Mutating a nanobody against a HipA-like kinase domain

The nanobody covered a patch where a loop leaves a helix, bordered by further helices and short strands. This surface, on a HipA-like kinase domain-containing protein from Sphingomonadaceae, mixed exposed backbone with charged and nonpolar side chains. All structures and binding changes were computed predictions of each variant's interface, not measurements.

Target sequence: MPGFVVAEDALGDDIELIAKLSAKCDRAATSLAMELLCACLAGDLGLPIPQPYIVDLSSEWIESIADPAWAEAARQSIPVAFGSRRAPAGFGQWITGTTMVEPLTSRAAAVLLFDAVTDNPDRRRENPNCLQRGDEIRIIDHELCFGPLLIGWQPPWQIGALHHMATPGIHIFRDALRGRDIEWASIIQPWKNLSDETISDYEAALPAEWATAGPFVQSAVEKIKNARDHIDECAIEVQRVLKC

Starting nanobody: DVQLVESGGGLVQPGGSLRLSCAASGRWDDIWAVGWFRQAPGKEREFVVAILNTGFTDDAVSLEGRFTISRDNAKNTVYLQINSLRPEDTAVYYCASSSIPRGLLVPLPSYYQYWGQGTLVTVSS

Predicted starting complex, target first:
């Protein structure tokens, strides 16, 4: 369970973060690594991702935590956690039924394609993992991306691979975007602009403390490169989902 | 190469508003991010707000939403609207651009390839 914290940045300034502890994640270090990997990718695609942080869990800081259960989870965790910058004032949870107009329509479609490629199962009606202020959104909580059984994964460019996303309620933006005109060229172009060096840097950015996640991150990086190289086909499969 | 020219700075009273412009010449279509920074006397240059070519904007949280960035592609210009001006907003304001699509680096001055000369904003009591 993530928790609101105030941490110090490298300059000594306080930063309000939502922190995730390895002990509270289904995949421990791999969950944290997927958060960082997805934040880097979303950022380079120009998606509305809050700034990620690597959070040192010093013993002094842990002793200051008021919630005893959360403090104990921090003690049991890898001493480096993932943090996401808290959204500005006025952001609340995504509202079902929000009027879809530009630029929100294009941003939502870009997020839907991102979730299809990263195999994100958890942007659902009951748990949107999306903050909203008017037509502004922030996407959060990517720890379940690229699930643990990568061998069973179907490429998102394969015909029919995204059929599961057509079920109402499975993805908030599939539900919101039905019947909307979407200009896909502008959504796929950022993927085409990703260099191999940029994508490889996502693996290199992982803290040493998360080294057990290395093979999973390497596999995810290869999937990202392959999906980029087939992004036109991925977008066709997303369009199929929206028409179902 | 990209050349950036800021304009619109000046003397304003507290509580006033000001709109800064950043006109770009050269390879506008190559610009991926435009950011605004400011530097008060004796202080380091600090991030204010940026806009990506995807339309996503992000600002320094400490500015409490008083700074709004927008882009006019027809004029190759980025605007910074500053509302509810305070004396602590007094600074030289710089626009900067980068062609590199590295979204998490946008708050860092070292990420930007091209810088304007700056425009002075003075908020006097």
């Amino acid at each position: 369970m993530p928790g609101f914290v105030v941490a110090e940045d490298a300059l000594g300034d306080d930063i309000e973060l939502i922190a995730k502890l390895s002990a509270k994640c289904d995949r421990a270090a791999t969950s944290l690594a997927m958060e960082l990997l997805c934040a880097c990718l979303a950022g380079d695609l120009g998606l509305p991702i809050p700034q990620p942080y690597i959070v040192d869990l010093s013993s002094e800081w842990i002793e200051s935590i008021a919630d005893p259960a959360w403090a104990e989870a921090a003690r049991q965790s890898i001493p480096v956690a993932f943090g996401s910058r808290r959204a500005p004032a006025g952001f609340g949870q995504w509202i079902t039924g929000t009027t879809m107009v530009e630029p929100l329509t294009s941003r939502a479609a870009a997020v839907l394609l991102f979730d299809a490629v990263t195999d994100n199962p958890d942007r659902r009606r009951e748990n949107p993992n999306c903050l909203q202020r008017g037509d502004e959104i922030r996407i959060i909580d990517h720890e379940l991306c690229f699930g643990p059984l990568l061998i069973g994964w179907q490429p998102p460019w394969q015909i029919g691979a995204l059929h599961h996303m057509a079920t109402p309620g499975i993805h908030i933006f599939r539900d919101a975007l039905r019947g909307r005109d979407i200009e896909w060229a502008s959504i796929i172009q950022p993927w085409k602009n990703l260099s191999d060096e940029t994508i490889s840097d996502y693996e290199a950015a992982l803290p040493a403390e998360w080294a057990t996640a290395g093979p999973f991150v390497q596999s995810a990086v290869e999937k990202i490169k392959n999906a980029r190289d087939h992004i036109d086909e991925c977008a066709i499969e997303v369009q199929r989902v929206l028409k179902c | 190469d990209v050349q950036l020219v800021e304009s619109g700075g000046g003397l304003v009273q507290p509580g006033g508003s000001l709109r800064l412009s950043c006109a770009a010449s050269g390879r506008w279509d190559d610009i991926w991010a435009v950011g605004w920074f400011r530097q008060a006397p004796g202080k380091e240059r600090e991030f204010v707000v940026a806009i990506l070519n995807t339309g996503f904007t992000d600002d320094a949280v400490s500015l409490e939403g008083r700074f709004t960035i927008s882009r006019d592609n027809a004029k190759n210009t980025v605007y910074l609207q500053i509302n509810s001006l305070r004396p602590e907003d007094t600074a030289v304001y710089y626009c900067a651009s980068s062609s590199i699509p590295r979204g998490l680096l946008v708050p860092l001055p070292s990420y930007y390839q091209y810088w304007g000369q700056g425009t002075l904003v003075t908020v006097s009591s």

Mutations refer to the nanobody, and numbering is sequential along each chain, not an antibody scheme. The starting design was the initial running best.

1. T54→Y, P101→H and G103→Q were made together. In CDR2, T54 had hydrogen-bonded to the backbone of target G46; in CDR3, P101 had grazed target D44 and G103 had hydrogen-bonded to it through the backbone. Predicted binding was far weaker than for the running best. No reliable pose emerged, and tyrosine may have been too large for threonine's niche.

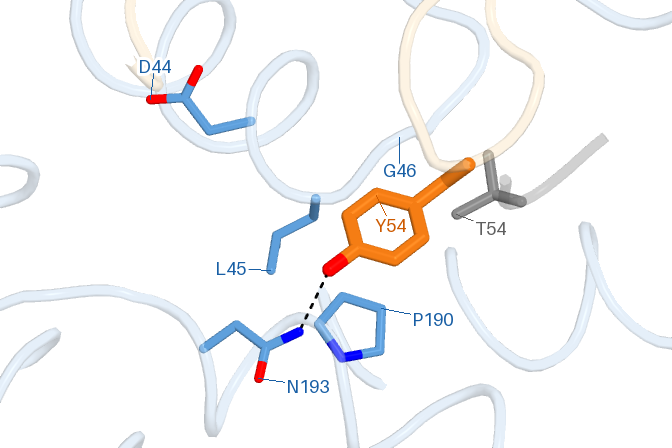
T54→Y near target D44, L45 and G46, with the old side chain gray, the new one orange and target residues blue. These views use one predicted model apiece and draw its polar contacts as dashes; the discussion ignores those that don't recur across predictions.

2. F56→I, R102→G and L104→W altered both loops. F56 had rested against target L47, P48 and R138; R102 had formed salt bridges with target D44 and D201; L104 had contacted target C40, Q51 and P52. The design was a much poorer predicted binder, with no trustworthy placement. Losing the charge pairing was one plausible cause.

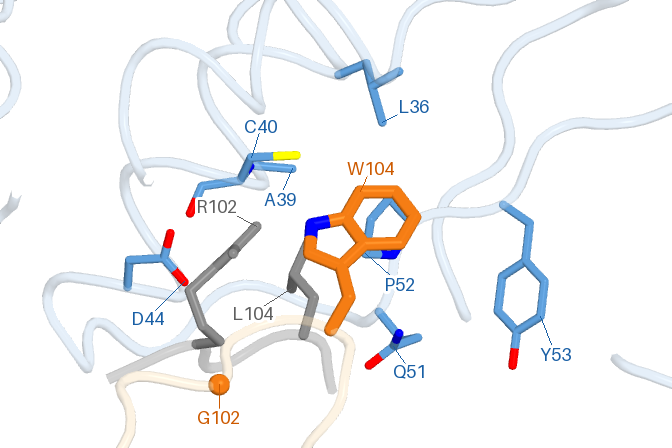
L104→W and R102→G, overlaid on the earlier pose, near target C40, D44 and P52.

3. G55→E and G103→N replaced glycines whose backbones had hydrogen-bonded to target R107 and D44, respectively. The calculation strongly disfavored the pair and left the pose uncertain. Although glutamate could in principle pair with arginine, position 55 may have needed glycine's backbone freedom.

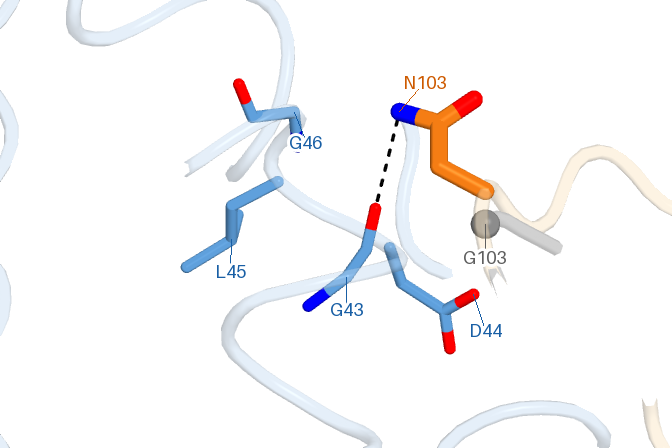
G103→N near target G43, D44 and G46.

4. T54→V, R102→Y and L104→I changed the residues contacting target G46, D44/D201 and C40/P52, respectively. This design badly underperformed in silico and could not be placed reliably. Valine lacks threonine's hydroxyl and tyrosine lacks arginine's charge, so lost polar bonds may have contributed.

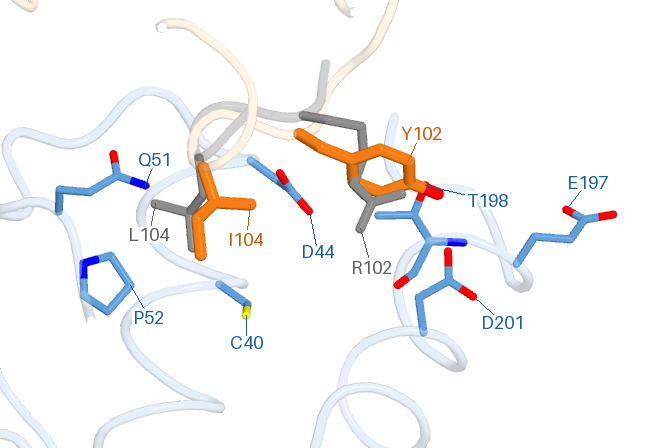
R102→Y and L104→I, overlaid on the earlier pose, near target D44, P52 and D201.

5. G103→E and P107→K added charges to CDR3, where G103 had bonded to target D44 and P107 had brushed target Q51. The design was predicted to bind far worse. Its pose was unresolved, though glutamate beside the acidic D44 could have been repelled.

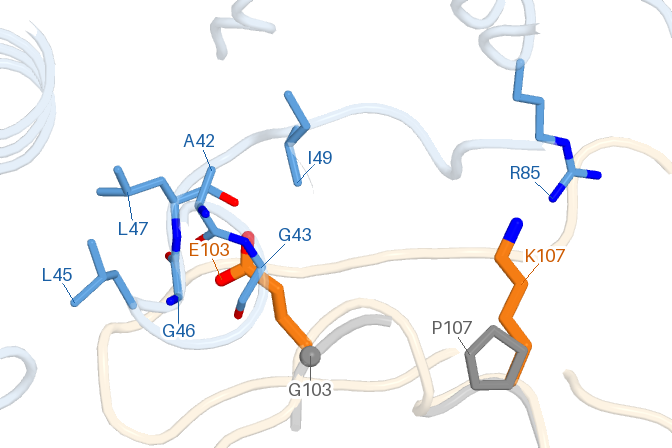
G103→E and P107→K, overlaid on the earlier pose, near target G43, I49 and R85.

6. F56→D, G103→P and L104→Q replaced the ring against target P48, the glycine bonded to target D44 and the leucine against target P52. Predicted binding weakened sharply, leaving no dependable pose. Two hydrophobic side chains had become polar, and proline cannot donate a backbone hydrogen bond; any of these might have mattered.

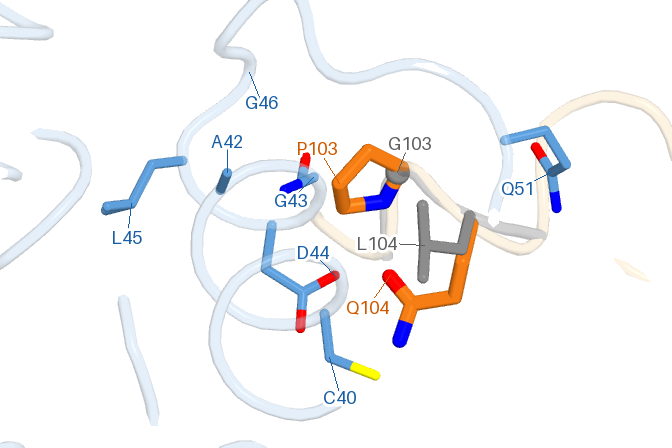
L104→Q and G103→P, overlaid on the earlier pose, near target C40, D44 and Q51.

7. T54→I and G103→M put nonpolar side chains where hydrogen bonds had reached target G46 and D44. The result was a far poorer predicted binder of uncertain orientation. Neither side chain could presumably satisfy the exposed target backbone.

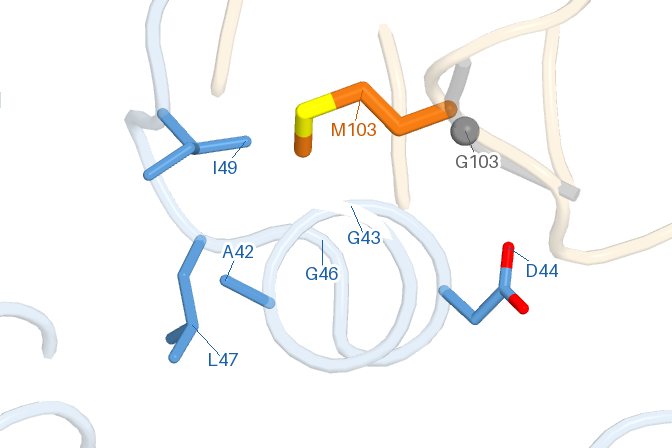
G103→M, overlaid on the earlier pose, near target G43, D44 and I49.

8. W32→K, R102→K and L104→A involved all three CDRs. W32, in CDR1, had leaned on target G46, R102 had bridged target D44 and D201, and L104 had covered target C40 and P52. The calculation heavily disfavored the design and gave no credible pose. Lysine kept the charge at 102 but perhaps could not span both acids, while alanine offered little packing.

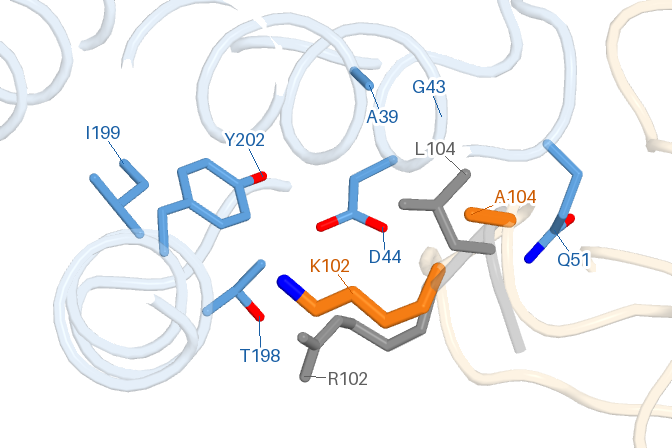
L104→A and R102→K, overlaid on the earlier pose, near target D44, Q51 and T198.

9. W32→F and G103→A changed the ring on target G46 and the glycine bonded to target D44. The design fell far behind the running best in silico. With no reliable pose, contacts could not explain why such modest changes cost so much.

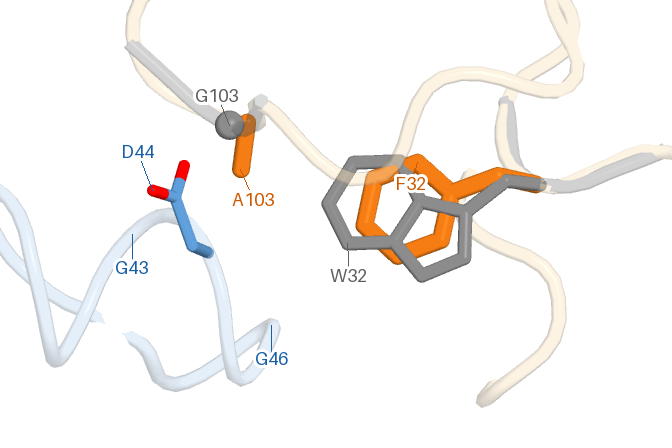
G103→A and W32→F, overlaid on the earlier pose, near target G43, D44 and G46.

10. D29→S in CDR1 and N53→F in CDR2 replaced residues with no consistent target contact. Predicted binding was far stronger, and this design became the running best. F53 settled against target P190, nanobody D59 gained a salt bridge with target R85, and S29 made no lasting contact. Aromatic packing on proline plausibly helped, although the mutations were never separated.

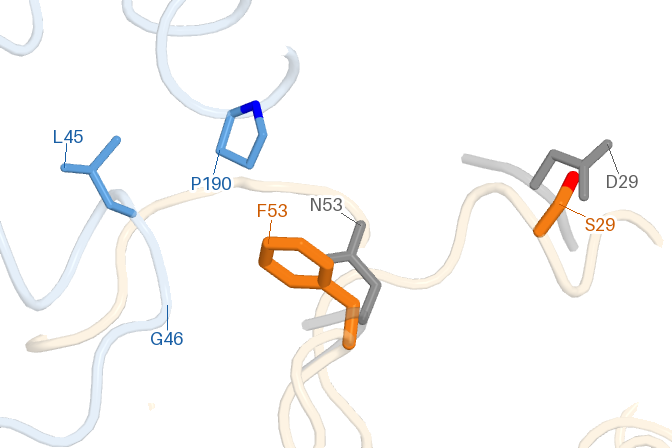
N53→F and D29→S near target L45, G46 and P190.

11. W32→R, L52→Q and G55→E were added to the design carrying S29 and F53. W32 had touched target D44 and G46, L52 had touched target G46, and G55 had bonded to target R107. The variant was predicted to bind much worse, and its pose was indeterminate. Losing nonpolar cover over the target loop, or the glycine, may have been responsible.

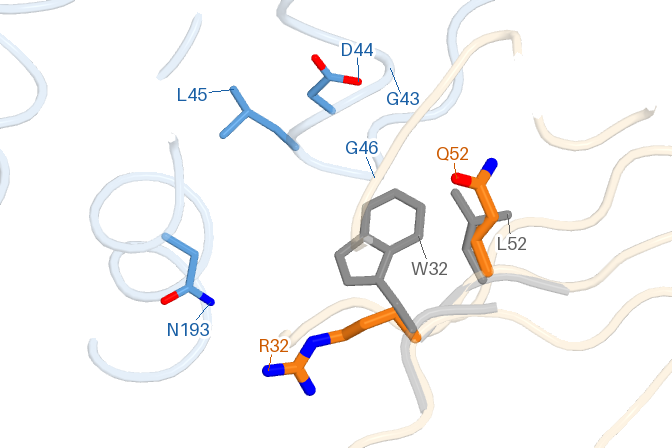
W32→R and L52→Q, overlaid on the earlier pose, near target D44, L45 and G46.

12. G55→Y, P101→N and P107→Q replaced the glycine bonded to target R107 and the prolines skimming target D44 and Q51. The calculation strongly disfavored them and found no convincing placement. Tyrosine may have crowded CDR2, or removing both prolines may have loosened CDR3.

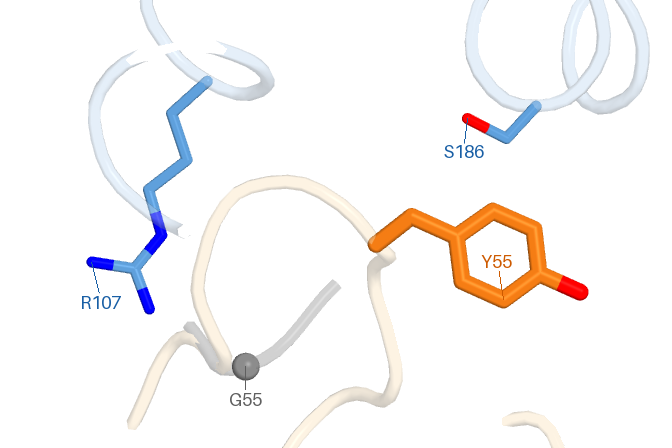
G55→Y, overlaid on the earlier pose, near target R107 and S186.

13. G55→S and R102→E changed the partners of target R107 and of target D44 and D201. Predicted binding was much weaker, without a dependable pose. Placing an acid between two acids was the likelier problem, though serine's effect was not isolated.

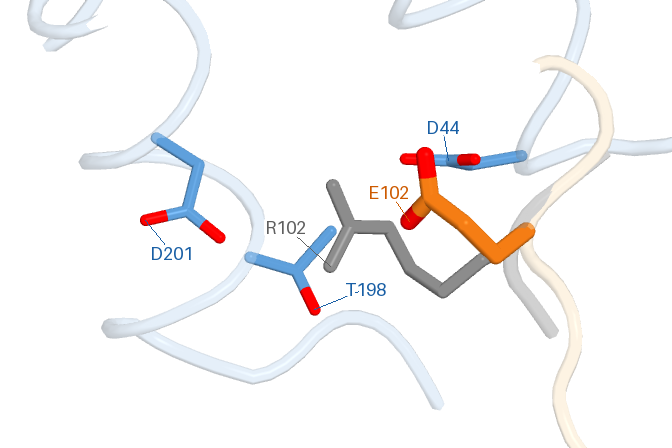
R102→E, overlaid on the earlier pose, near target D44, T198 and D201.

14. P101→G, G103→R and L104→M reworked CDR3. P101 had grazed target D44, G103 had bonded to it, and L104 had contacted target C40, Q51 and P52. The design outperformed the running best in silico and replaced it. R103 kept the backbone bond to D44, lay against target G43 and Q51, and hydrogen-bonded to the backbone of target I49. M104 retained only P52, and G101 still grazed D44. Nanobody F53 gained contact with target G46 as W32 lost it. Arginine's long reach and hydrogen-bond donors may have suited this backbone where other replacements had not, but the gain belonged to all three mutations jointly.

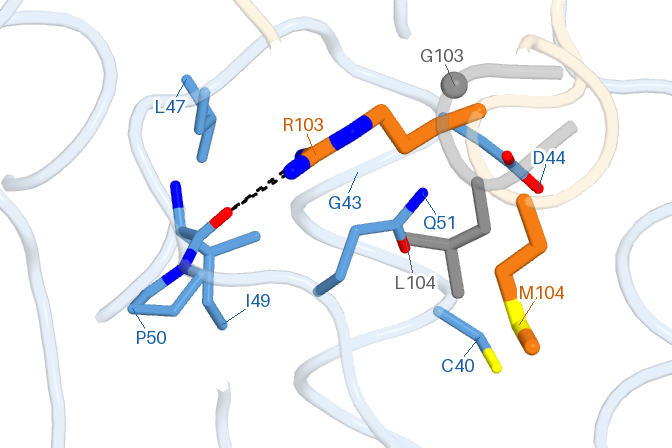
L104→M and G103→R near target C40, G43, D44, I49 and Q51.

15. D58→Q and R103→G came next. In CDR2, D58 had hydrogen-bonded to target Q51 and formed a salt bridge with target R85; R103 had engaged target G43, D44, I49 and Q51. This was a far poorer predicted binder than the running best. The pose shifted, Q58 held no consistent contact, G103 kept only the bond to D44, and F53 left target G46. Since glycine had served at 103 earlier, the lost salt bridge probably contributed, although the mutations were not tested separately.

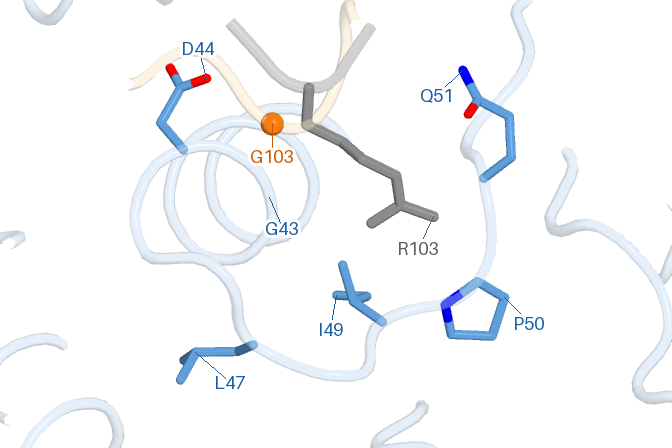
R103→G near target G43, D44, I49 and Q51.

Design 14 was the overall best, carrying D29→S, N53→F, P101→G, G103→R and L104→M. It was predicted to bind far better than the start, with a confidently modelled interface.

Final nanobody: DVQLVESGGGLVQPGGSLRLSCAASGRWSDIWAVGWFRQAPGKEREFVVAILFTGFTDDAVSLEGRFTISRDNAKNTVYLQINSLRPEDTAVYYCASSSIGRRMLVPLPSYYQYWGQGTLVTVSS

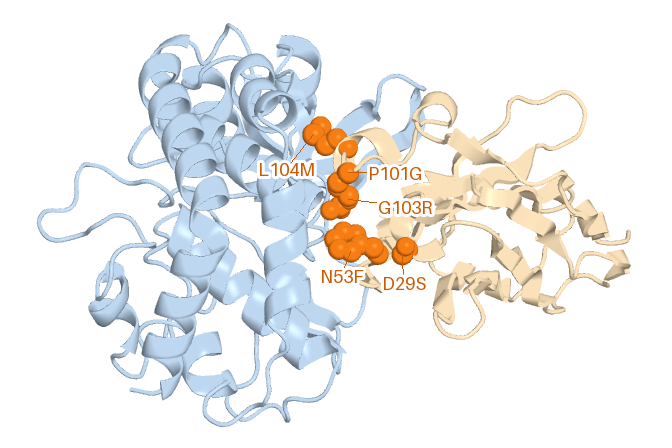
The final complex, with the target pale blue, the nanobody pale orange and side chains differing from the start as orange spheres.

The predictions favored a binder that wraps the target's G43–P52 stretch and pairs with the charges on either side. In CDR3, that meant arginine at 102 for target D44 and D201, arginine at 103 reaching the target I49 backbone, and methionine or leucine at 104 against target P52. In CDR2, it meant aromatic rings at 53 and 56 for target P190 and P48, threonine at 54 and glycine at 55 for hydrogen bonds to target G46 and R107, and aspartates at 58 and 59 for target R85. Tryptophan stayed at 32, beside target D44. The calculations disfavored designs with acids at 102 or 103, polar residues at 56 or 104, or any tested replacement of W32, T54, G55 or R102. Because mutations always came in groups, these preferences remained inferences.